# Editing a minibinder against a DUF4031 domain-containing protein

The target is a DUF4031 domain-containing protein: MENLTYITDKKRHLICEPYSLENLHRMAVELNINACWFHGGKYPHYDIPKRRIADIEERCKIVRPRELLQIIKDNQ

The starting binder is: QETHDFRHYLRFVQSLPVAKARAQARGIREFRGRLVREERRARRRSLESEESSAELERAIAEYAELRREFREFLRELRRAARSGGGEEEASQ

This is the structural model for those sequences.
Amino acid sequence: MENLTYITDKKRHLICEPYSLENLHRMAVELNINACWFHGGKYPHYDIPKRRIADIEERCKIVRPRELLQIIKDNQ
Amino acid sequence: QETHDFRHYLRFVQSLPVAKARAQARGIREFRGRLVREERRARRRSLESEESSAELERAIAEYAELRREFREFLRELRRAARSGGGEEEASQ
């Protein structure tokens, strides 16, 4: 089982490394984030529920929005 | 497109240990709610169009199948909770 690095841009977008759809859902399970916050399409990611921002962000590596997008693009 | 996301998520939760899947039951149920809404949107588009596309009809059929598969999985989790809760076995 791989350890995931959780990543956010402080704009409520949440992804992980290694990046994959499976790892995104695994991340949500590990962080107890409801699947209703998953957004698919071109750049799959989770949104952080507003009440969970403080506690989830302290478990994440913080990157700029451009860097978050680039991680997704590099793994598509 | 969106049917792929729903099917991928279903396969993911089906691969979880039962205890973890049960802990996610609320989220699985809510994700199914999104699927039901997307199915209704697709059916509305089909009825409003003079020309039905084969792709739209396939999506509608897949949404309906996925809706049933999600329901059956949630039922399995409920059954597992009852069996686990009342289970008094010598084996483990």
């Amino acid at each position: 089982m791989e350890n995931l690095t959780y990543i956010t841009d402080k704009k409520r977008h949440l992804i992980c490394e290694p990046y994959s759809l499976e790892n995104l859902h695994r991340m949500a399970v590990e962080l107890n984030i409801n699947a209703c916050w998953f957004h698919g399409g071109k750049y799959p990611h989770y949104d952080i529920p507003k009440r969970r921002i403080a506690d989830i962000e302290e478990r994440c590596k913080i990157v700029r929005p451009r860097e978050l997008l680039q991680i997704i693009k590099d793994n598509q | 497109q969106e049917t792929h996301d729903f099917r991928h998520y279903l396969r993911f939760v089906q691969s979880l240990p039962v205890a973890k899947a049960r802990a996610q039951a609320r989220g699985i149920r809510e994700f199914r709610g999104r699927l039901v809404r997307e199915e209704r949107r697709a059916r509305r588009r089909s009825l409003e169009s003079e020309e039905s596309s084969a792709e739209l009809e396939r999506a509608i059929a897949e949404y309906a199948e996925l809706r049933r598969e999600f329901r059956e999985f949630l039922r399995e989790l409920r059954r597992a909770a009852r069996s686990g809760g009342g289970e008094e076995e010598a084996s483990q």

All structures and binding effects here are computed, and confirming them would take experiments.

## Step 1: D5T, H8F and R34N

What do D5T and H8F in the binder's first helix, with R34N in its second, do to the starting design?

They are predicted to impair binding greatly. Originally, binder Asp5 meets target Phe38, His8 rests against target Leu21 and Glu22, and Arg34 hydrogen-bonds to the target backbone at Ala35, Cys36 and Phe38. The variant cannot be placed reliably. Asparagine may be too short to replace arginine, though any of the edits could be responsible.

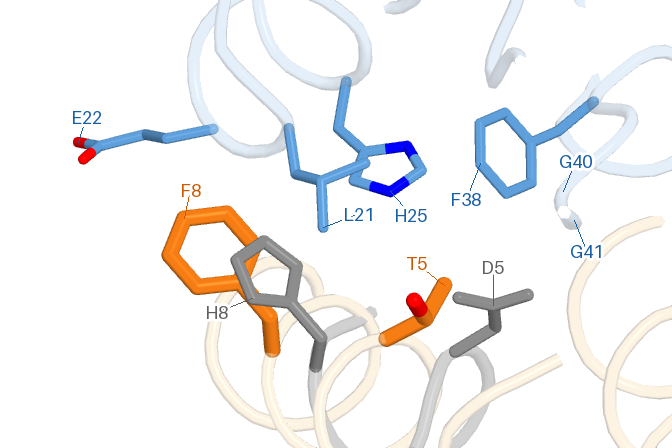
D5T and H8F near target Leu21, Glu22 and Phe38, with old side chains gray, new ones orange and target residues blue. Throughout, dashed lines are the polar contacts of just the one model drawn; the description keeps to bonds found in a majority of the models.

## Step 2: R26F

How does R26F, in the second helix, fare alone?

The predicted effect is strongly negative. Binder Arg26 only grazes target Asn34, yet with phenylalanine there no dependable binding position emerges. So faint a contact does not explain the loss.

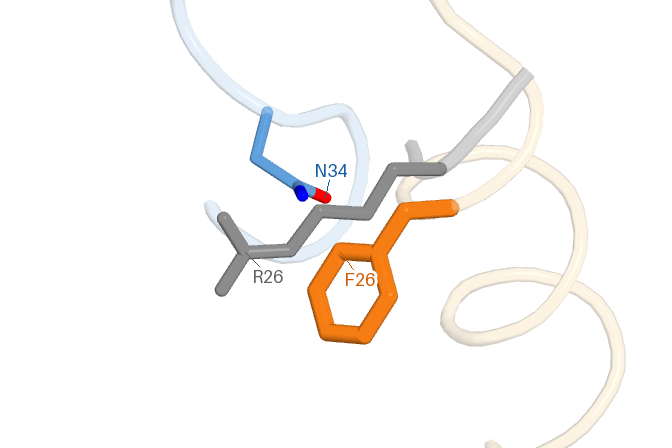
R26F beside target Asn34.

## Step 3: Q24E

Does adding a negative charge to the second helix with Q24E matter?

It is expected to hurt. Binder Gln24 and its replacement both lie against target Val29. With shape and contact preserved, the likely cost is holding a charge beside a hydrophobic side chain.

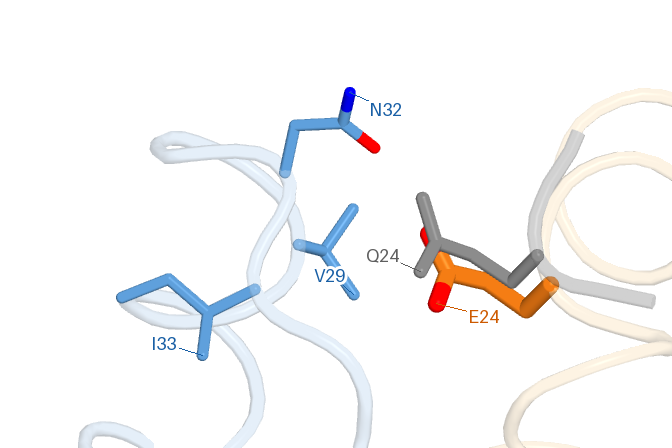
Q24E with target Val29, Asn32 and Ile33.

## Step 4: Y9F, F12P and E30L

What follows from Y9F and F12P in the first helix, plus E30L in the second?

This variant is expected to be a much weaker binder, and its placement is uncertain. Beforehand, binder Tyr9 touches target His25 and Ala35, Phe12 covers target His25, Arg26 and Val29, and Glu30 hydrogen-bonds to target Asn34. Proline removes a ring and tends to break helices, making it a plausible but unisolated cause.

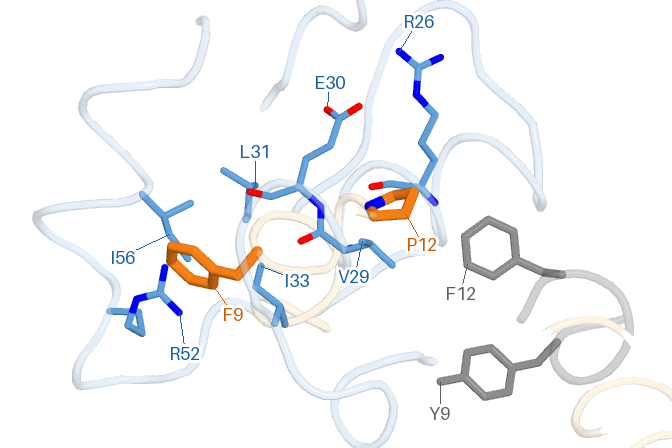
Y9F and F12P overlaid on the earlier pose, with target residues including Arg26 and Val29.

## Step 5: D5Y

What happens when D5Y puts an aromatic ring early in the first helix?

It is predicted to improve binding greatly. Binder Asp5 reaches only target Phe38. Tyr5 contacts target Leu21, Phe38, Gly40, Gly41 and Pro44, and hydrogen-bonds to the Gly41 backbone. The ring appears to cover nonpolar surface beyond aspartate's reach, while the glycines leave their backbone accessible. D5Y is kept, giving a new best design so far.

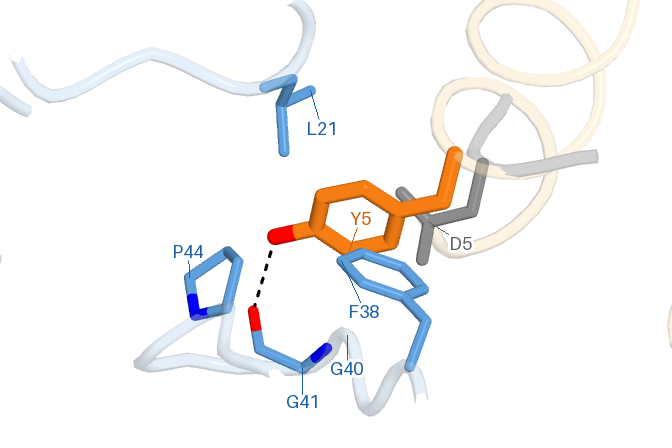
D5Y among target Leu21, Phe38, Gly40, Gly41 and Pro44.

## Step 6: R26H

How does R26H change the best design so far?

It is expected to hurt badly. Binder His26 brushes target Asn34 as arginine does, and binder Arg34 even gains a hydrogen bond to the target's Ala35 backbone. These contacts leave the result unexplained. Since phenylalanine also fares poorly, arginine's charge or helix-forming tendency may matter.

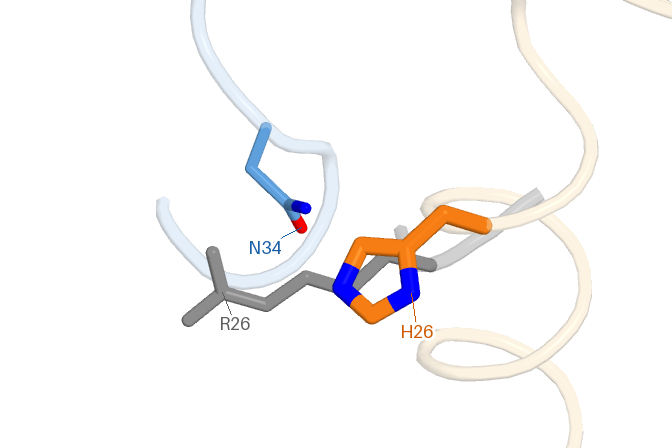
R26H next to target Asn34.

## Step 7: H8V, F31M and E48A

What comes of H8V in the first helix, with F31M and E48A in the second?

The predicted effect is positive. Binder Val8 keeps histidine's contact with target Leu21 but drops the one with Glu22. Met31 takes over from phenylalanine against target Phe38, and binder position 48 has no lasting target contact either way. Valine and methionine plausibly suit their hydrophobic partners, though the credit cannot be divided. All three edits carry forward.

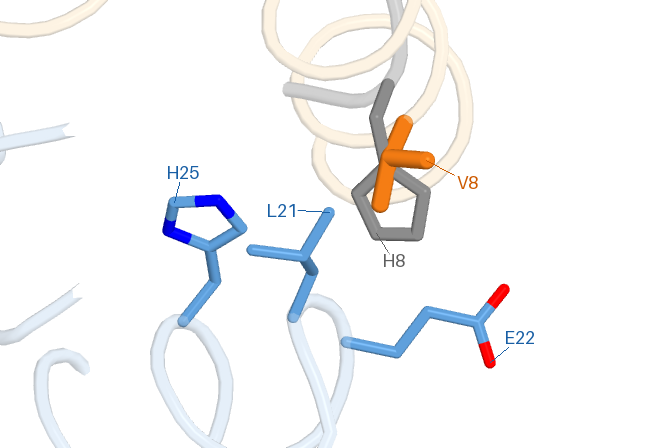
H8V with target Leu21, Glu22 and His25.

## Step 8: E2A, Y9E and F12W

How does the first helix respond to E2A, Y9E and F12W?

The combination is predicted to impair binding severely, leaving no trustworthy pose. Binder Glu2 only skims target Gly41, so suspicion falls on the other edits. Glutamate replaces the ring against target His25 and Ala35 with a charge, while tryptophan may crowd target His25, Arg26 and Val29.

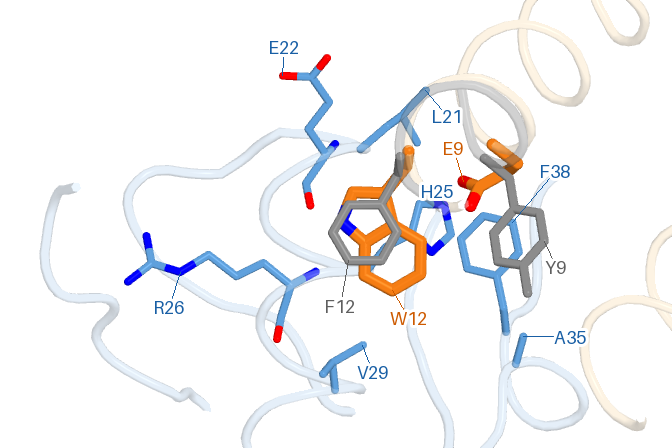
F12W and Y9E overlaid on the earlier pose, near target His25, Arg26, Val29 and Ala35.

## Step 9: V8Y

What does V8Y do by itself?

The result is expected to be a far weaker binder. Binder Val8 sits against target Leu21, whereas the tyrosine variant has no well-defined position on the target. This spot probably cannot accommodate so large a side chain.

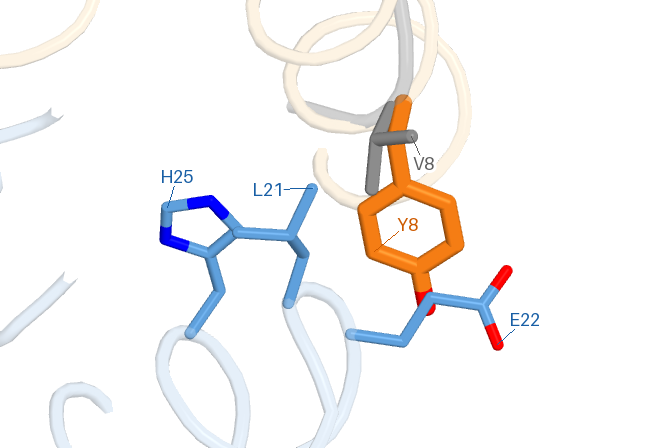
V8Y overlaid on the earlier pose, beside target Leu21, Glu22 and His25.

## Step 10: Q24I, E30S and A59E

What about Q24I and E30S in the second helix, with A59E in the third?

Together they are expected to help. Binder position 24 touches target Val29 lightly before and after. Glu30, by now resting against target Cys36, becomes a serine that just reaches target Asn34 and Cys36. Binder position 59 makes no persistent contact. Isoleucine may suit a valine neighbor, but these slight contacts do not account for the gain. All three edits join the best design so far.

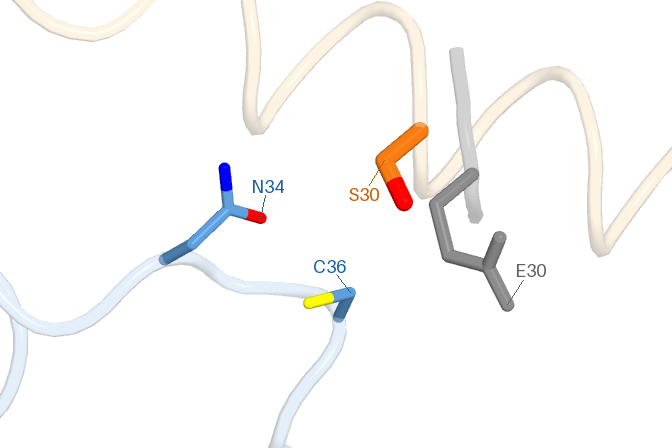
E30S near target Asn34 and Cys36.

## Step 11: Y5T, F12H and G27A

Where do Y5T and F12H in the first helix, and G27A in the second, lead?

The predicted effect is sharply negative, and the binder's location becomes unclear. Threonine is too short to copy binder Tyr5's reach to target Gly41 and Pro44, and histidine offers target Val29 a more polar partner than phenylalanine. Alanine adds a methyl where binder Gly27 passes target Asn34 and Ala35. Each could contribute.

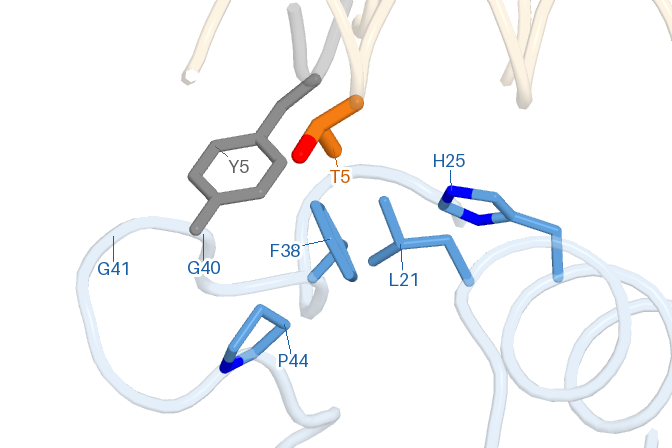
Y5T with target Leu21, His25, Phe38, Gly40, Gly41 and Pro44.

## Step 12: E2Y, Y5S and R34D

How do E2Y, Y5S and R34D compare with the best design so far?

They are predicted to impair binding substantially. Binder Ser5 retains only target Phe38, and Tyr2 loses glutamate's faint contact with target Gly41. Binder Asp34 gives up arginine's hydrogen bonds to the target's Cys36 and Phe38 backbone, which its carboxylate cannot donate. Losing the grip of both Tyr5 and Arg34 probably explains the decline.

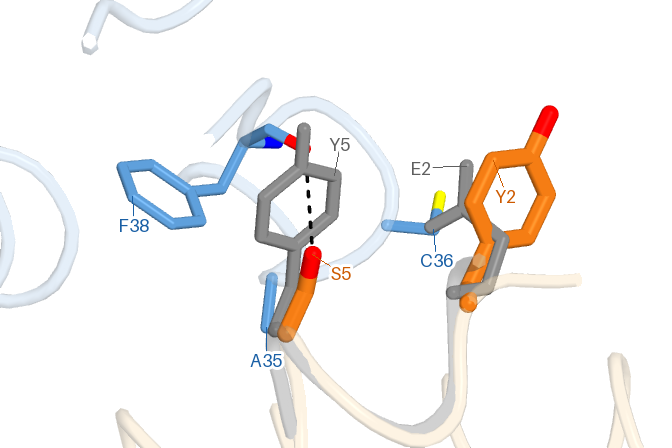
Y5S and E2Y, with the old binder overlaid on the new pose, and target Ala35, Cys36 and Phe38.

## Step 13: V8M, Y9Q and R26T

What is the effect of V8M, Y9Q and R26T?

They are expected to hurt considerably. Binder Met8 meets target His25 instead of Leu21. Gln9 keeps target His25 and Ala35 and adds a hydrogen bond to target Tyr46, while Thr26 loses touch with target Asn34. The binder shifts, and its unedited Tyr5 loses target Pro44 and Gly41, including the backbone bond. The new hydrogen bond apparently cannot compensate.

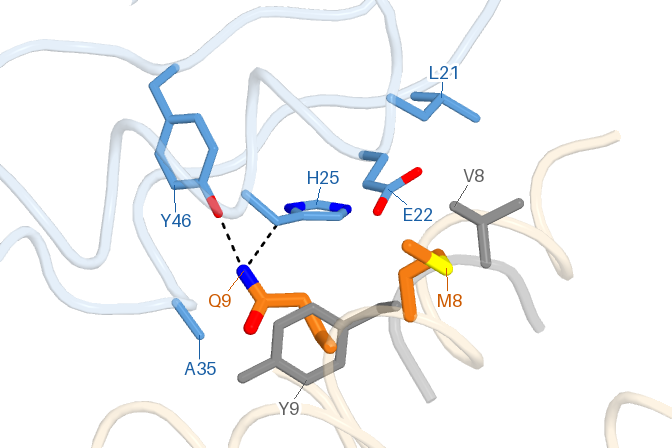
Y9Q and V8M with target Leu21, Glu22, His25, Ala35 and Tyr46.

## Step 14: Y5H, F12L and R34N

What happens with Y5H, F12L and R34N, each a smaller side chain?

A much weaker binder is expected. Binder His5 holds target Leu21 and Phe38 but loses Gly40, Gly41 and Pro44. Leu12 keeps target His25 and Arg26 but misses Val29, and binder Asn34 makes no stable contact. Binder Val8 gains target Glu22, seemingly too little to offset the lost reach.

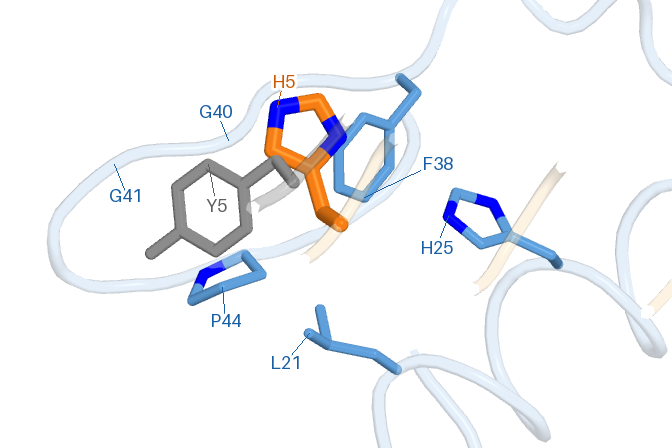
Y5H facing target Leu21, His25, Phe38, Gly40, Gly41 and Pro44.

## Step 15: V8L, I24T and R34Y

How does the design respond to V8L, I24T and R34Y?

The predicted effect is heavily negative. Binder Leu8 still meets target Leu21, and Thr24 still grazes target Val29. Binder Tyr34, however, merely brushes target Phe38 without arginine's backbone hydrogen bonds, and Tyr5 no longer lies snugly against target Gly41. The missing bonds are the likeliest cause, suggesting that bulk cannot replace arginine's donor groups.

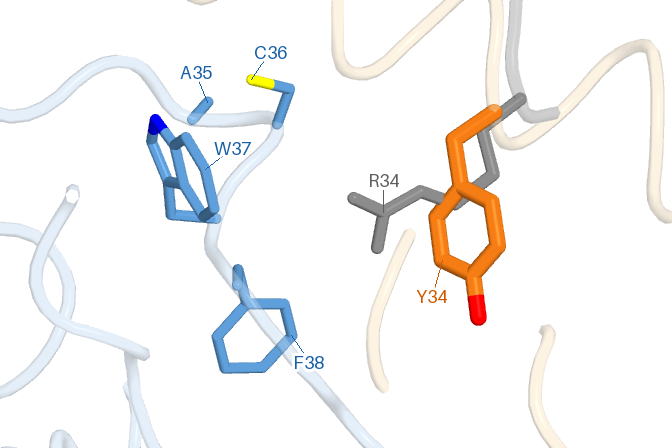
R34Y beside target Ala35, Cys36, Trp37 and Phe38.

## Step 16: V8I, F12Q and S30A

What results from V8I, F12Q and S30A?

They are predicted to impair binding greatly, and no reliable arrangement emerges. Isoleucine adds little bulk beside target Leu21, and binder Ser30 has only marginal contacts with target Asn34 and Cys36 to lose. Replacing binder Phe12 with polar glutamine over target His25, Arg26 and Val29 seems the more disruptive edit, though it is not tested alone.

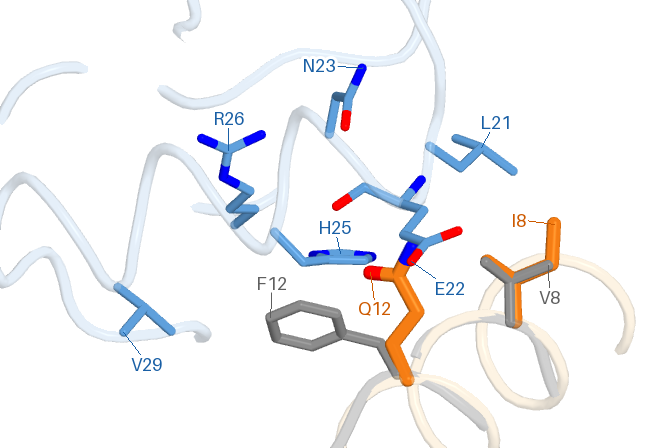
F12Q and V8I overlaid on the earlier pose, near target Leu21, His25, Arg26 and Val29.

## What the predictions favor

The best design overall comes from step 10 and carries D5Y, H8V, Q24I, E30S, F31M, E48A and A59E. Its interface is modelled with confidence, and it is expected to be a far stronger binder than the starting design.

Its sequence is: QETHYFRVYLRFVQSLPVAKARAIARGIRSMRGRLVREERRARRRSLASEESSAELEREIAEYAELRREFREFLRELRRAARSGGGEEEASQ

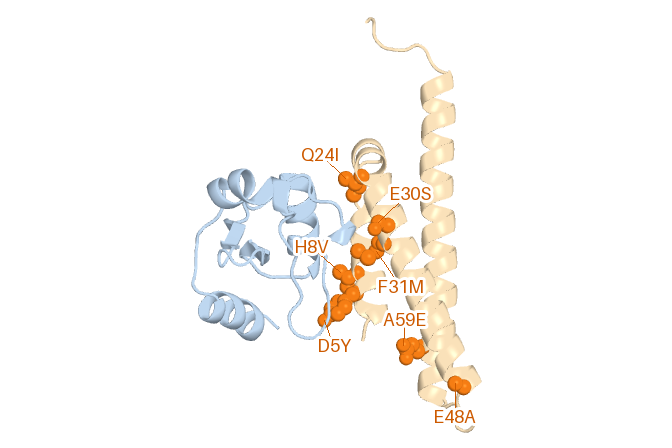
The final complex, with the target pale blue, the binder pale orange and side chains that differ from the start as orange spheres.

The predictions most clearly favor tyrosine at binder position 5, spanning target Leu21, Phe38, Gly40, Gly41 and Pro44 and bonding to the Gly41 backbone. Along the same helix they favor compact Val8 against target Leu21, Tyr9 against target His25 and Ala35, and Phe12 across target His25, Arg26 and Val29. On the second helix, Met31 supplies a hydrophobic partner for target Ala35 and Phe38, while Arg34 offers long-reaching hydrogen-bond donors to the target's Cys36 and Phe38 backbone. Support for binder positions 9, 12, 31 and 34 rests on contacts and combined edits, so it is less direct.

In the binder, the predictions argue against shortening Tyr5, putting tyrosine at position 8, placing a negative charge at position 24, or giving up Phe12 or Arg34. They also favor keeping binder Arg26, even though it hardly meets the target.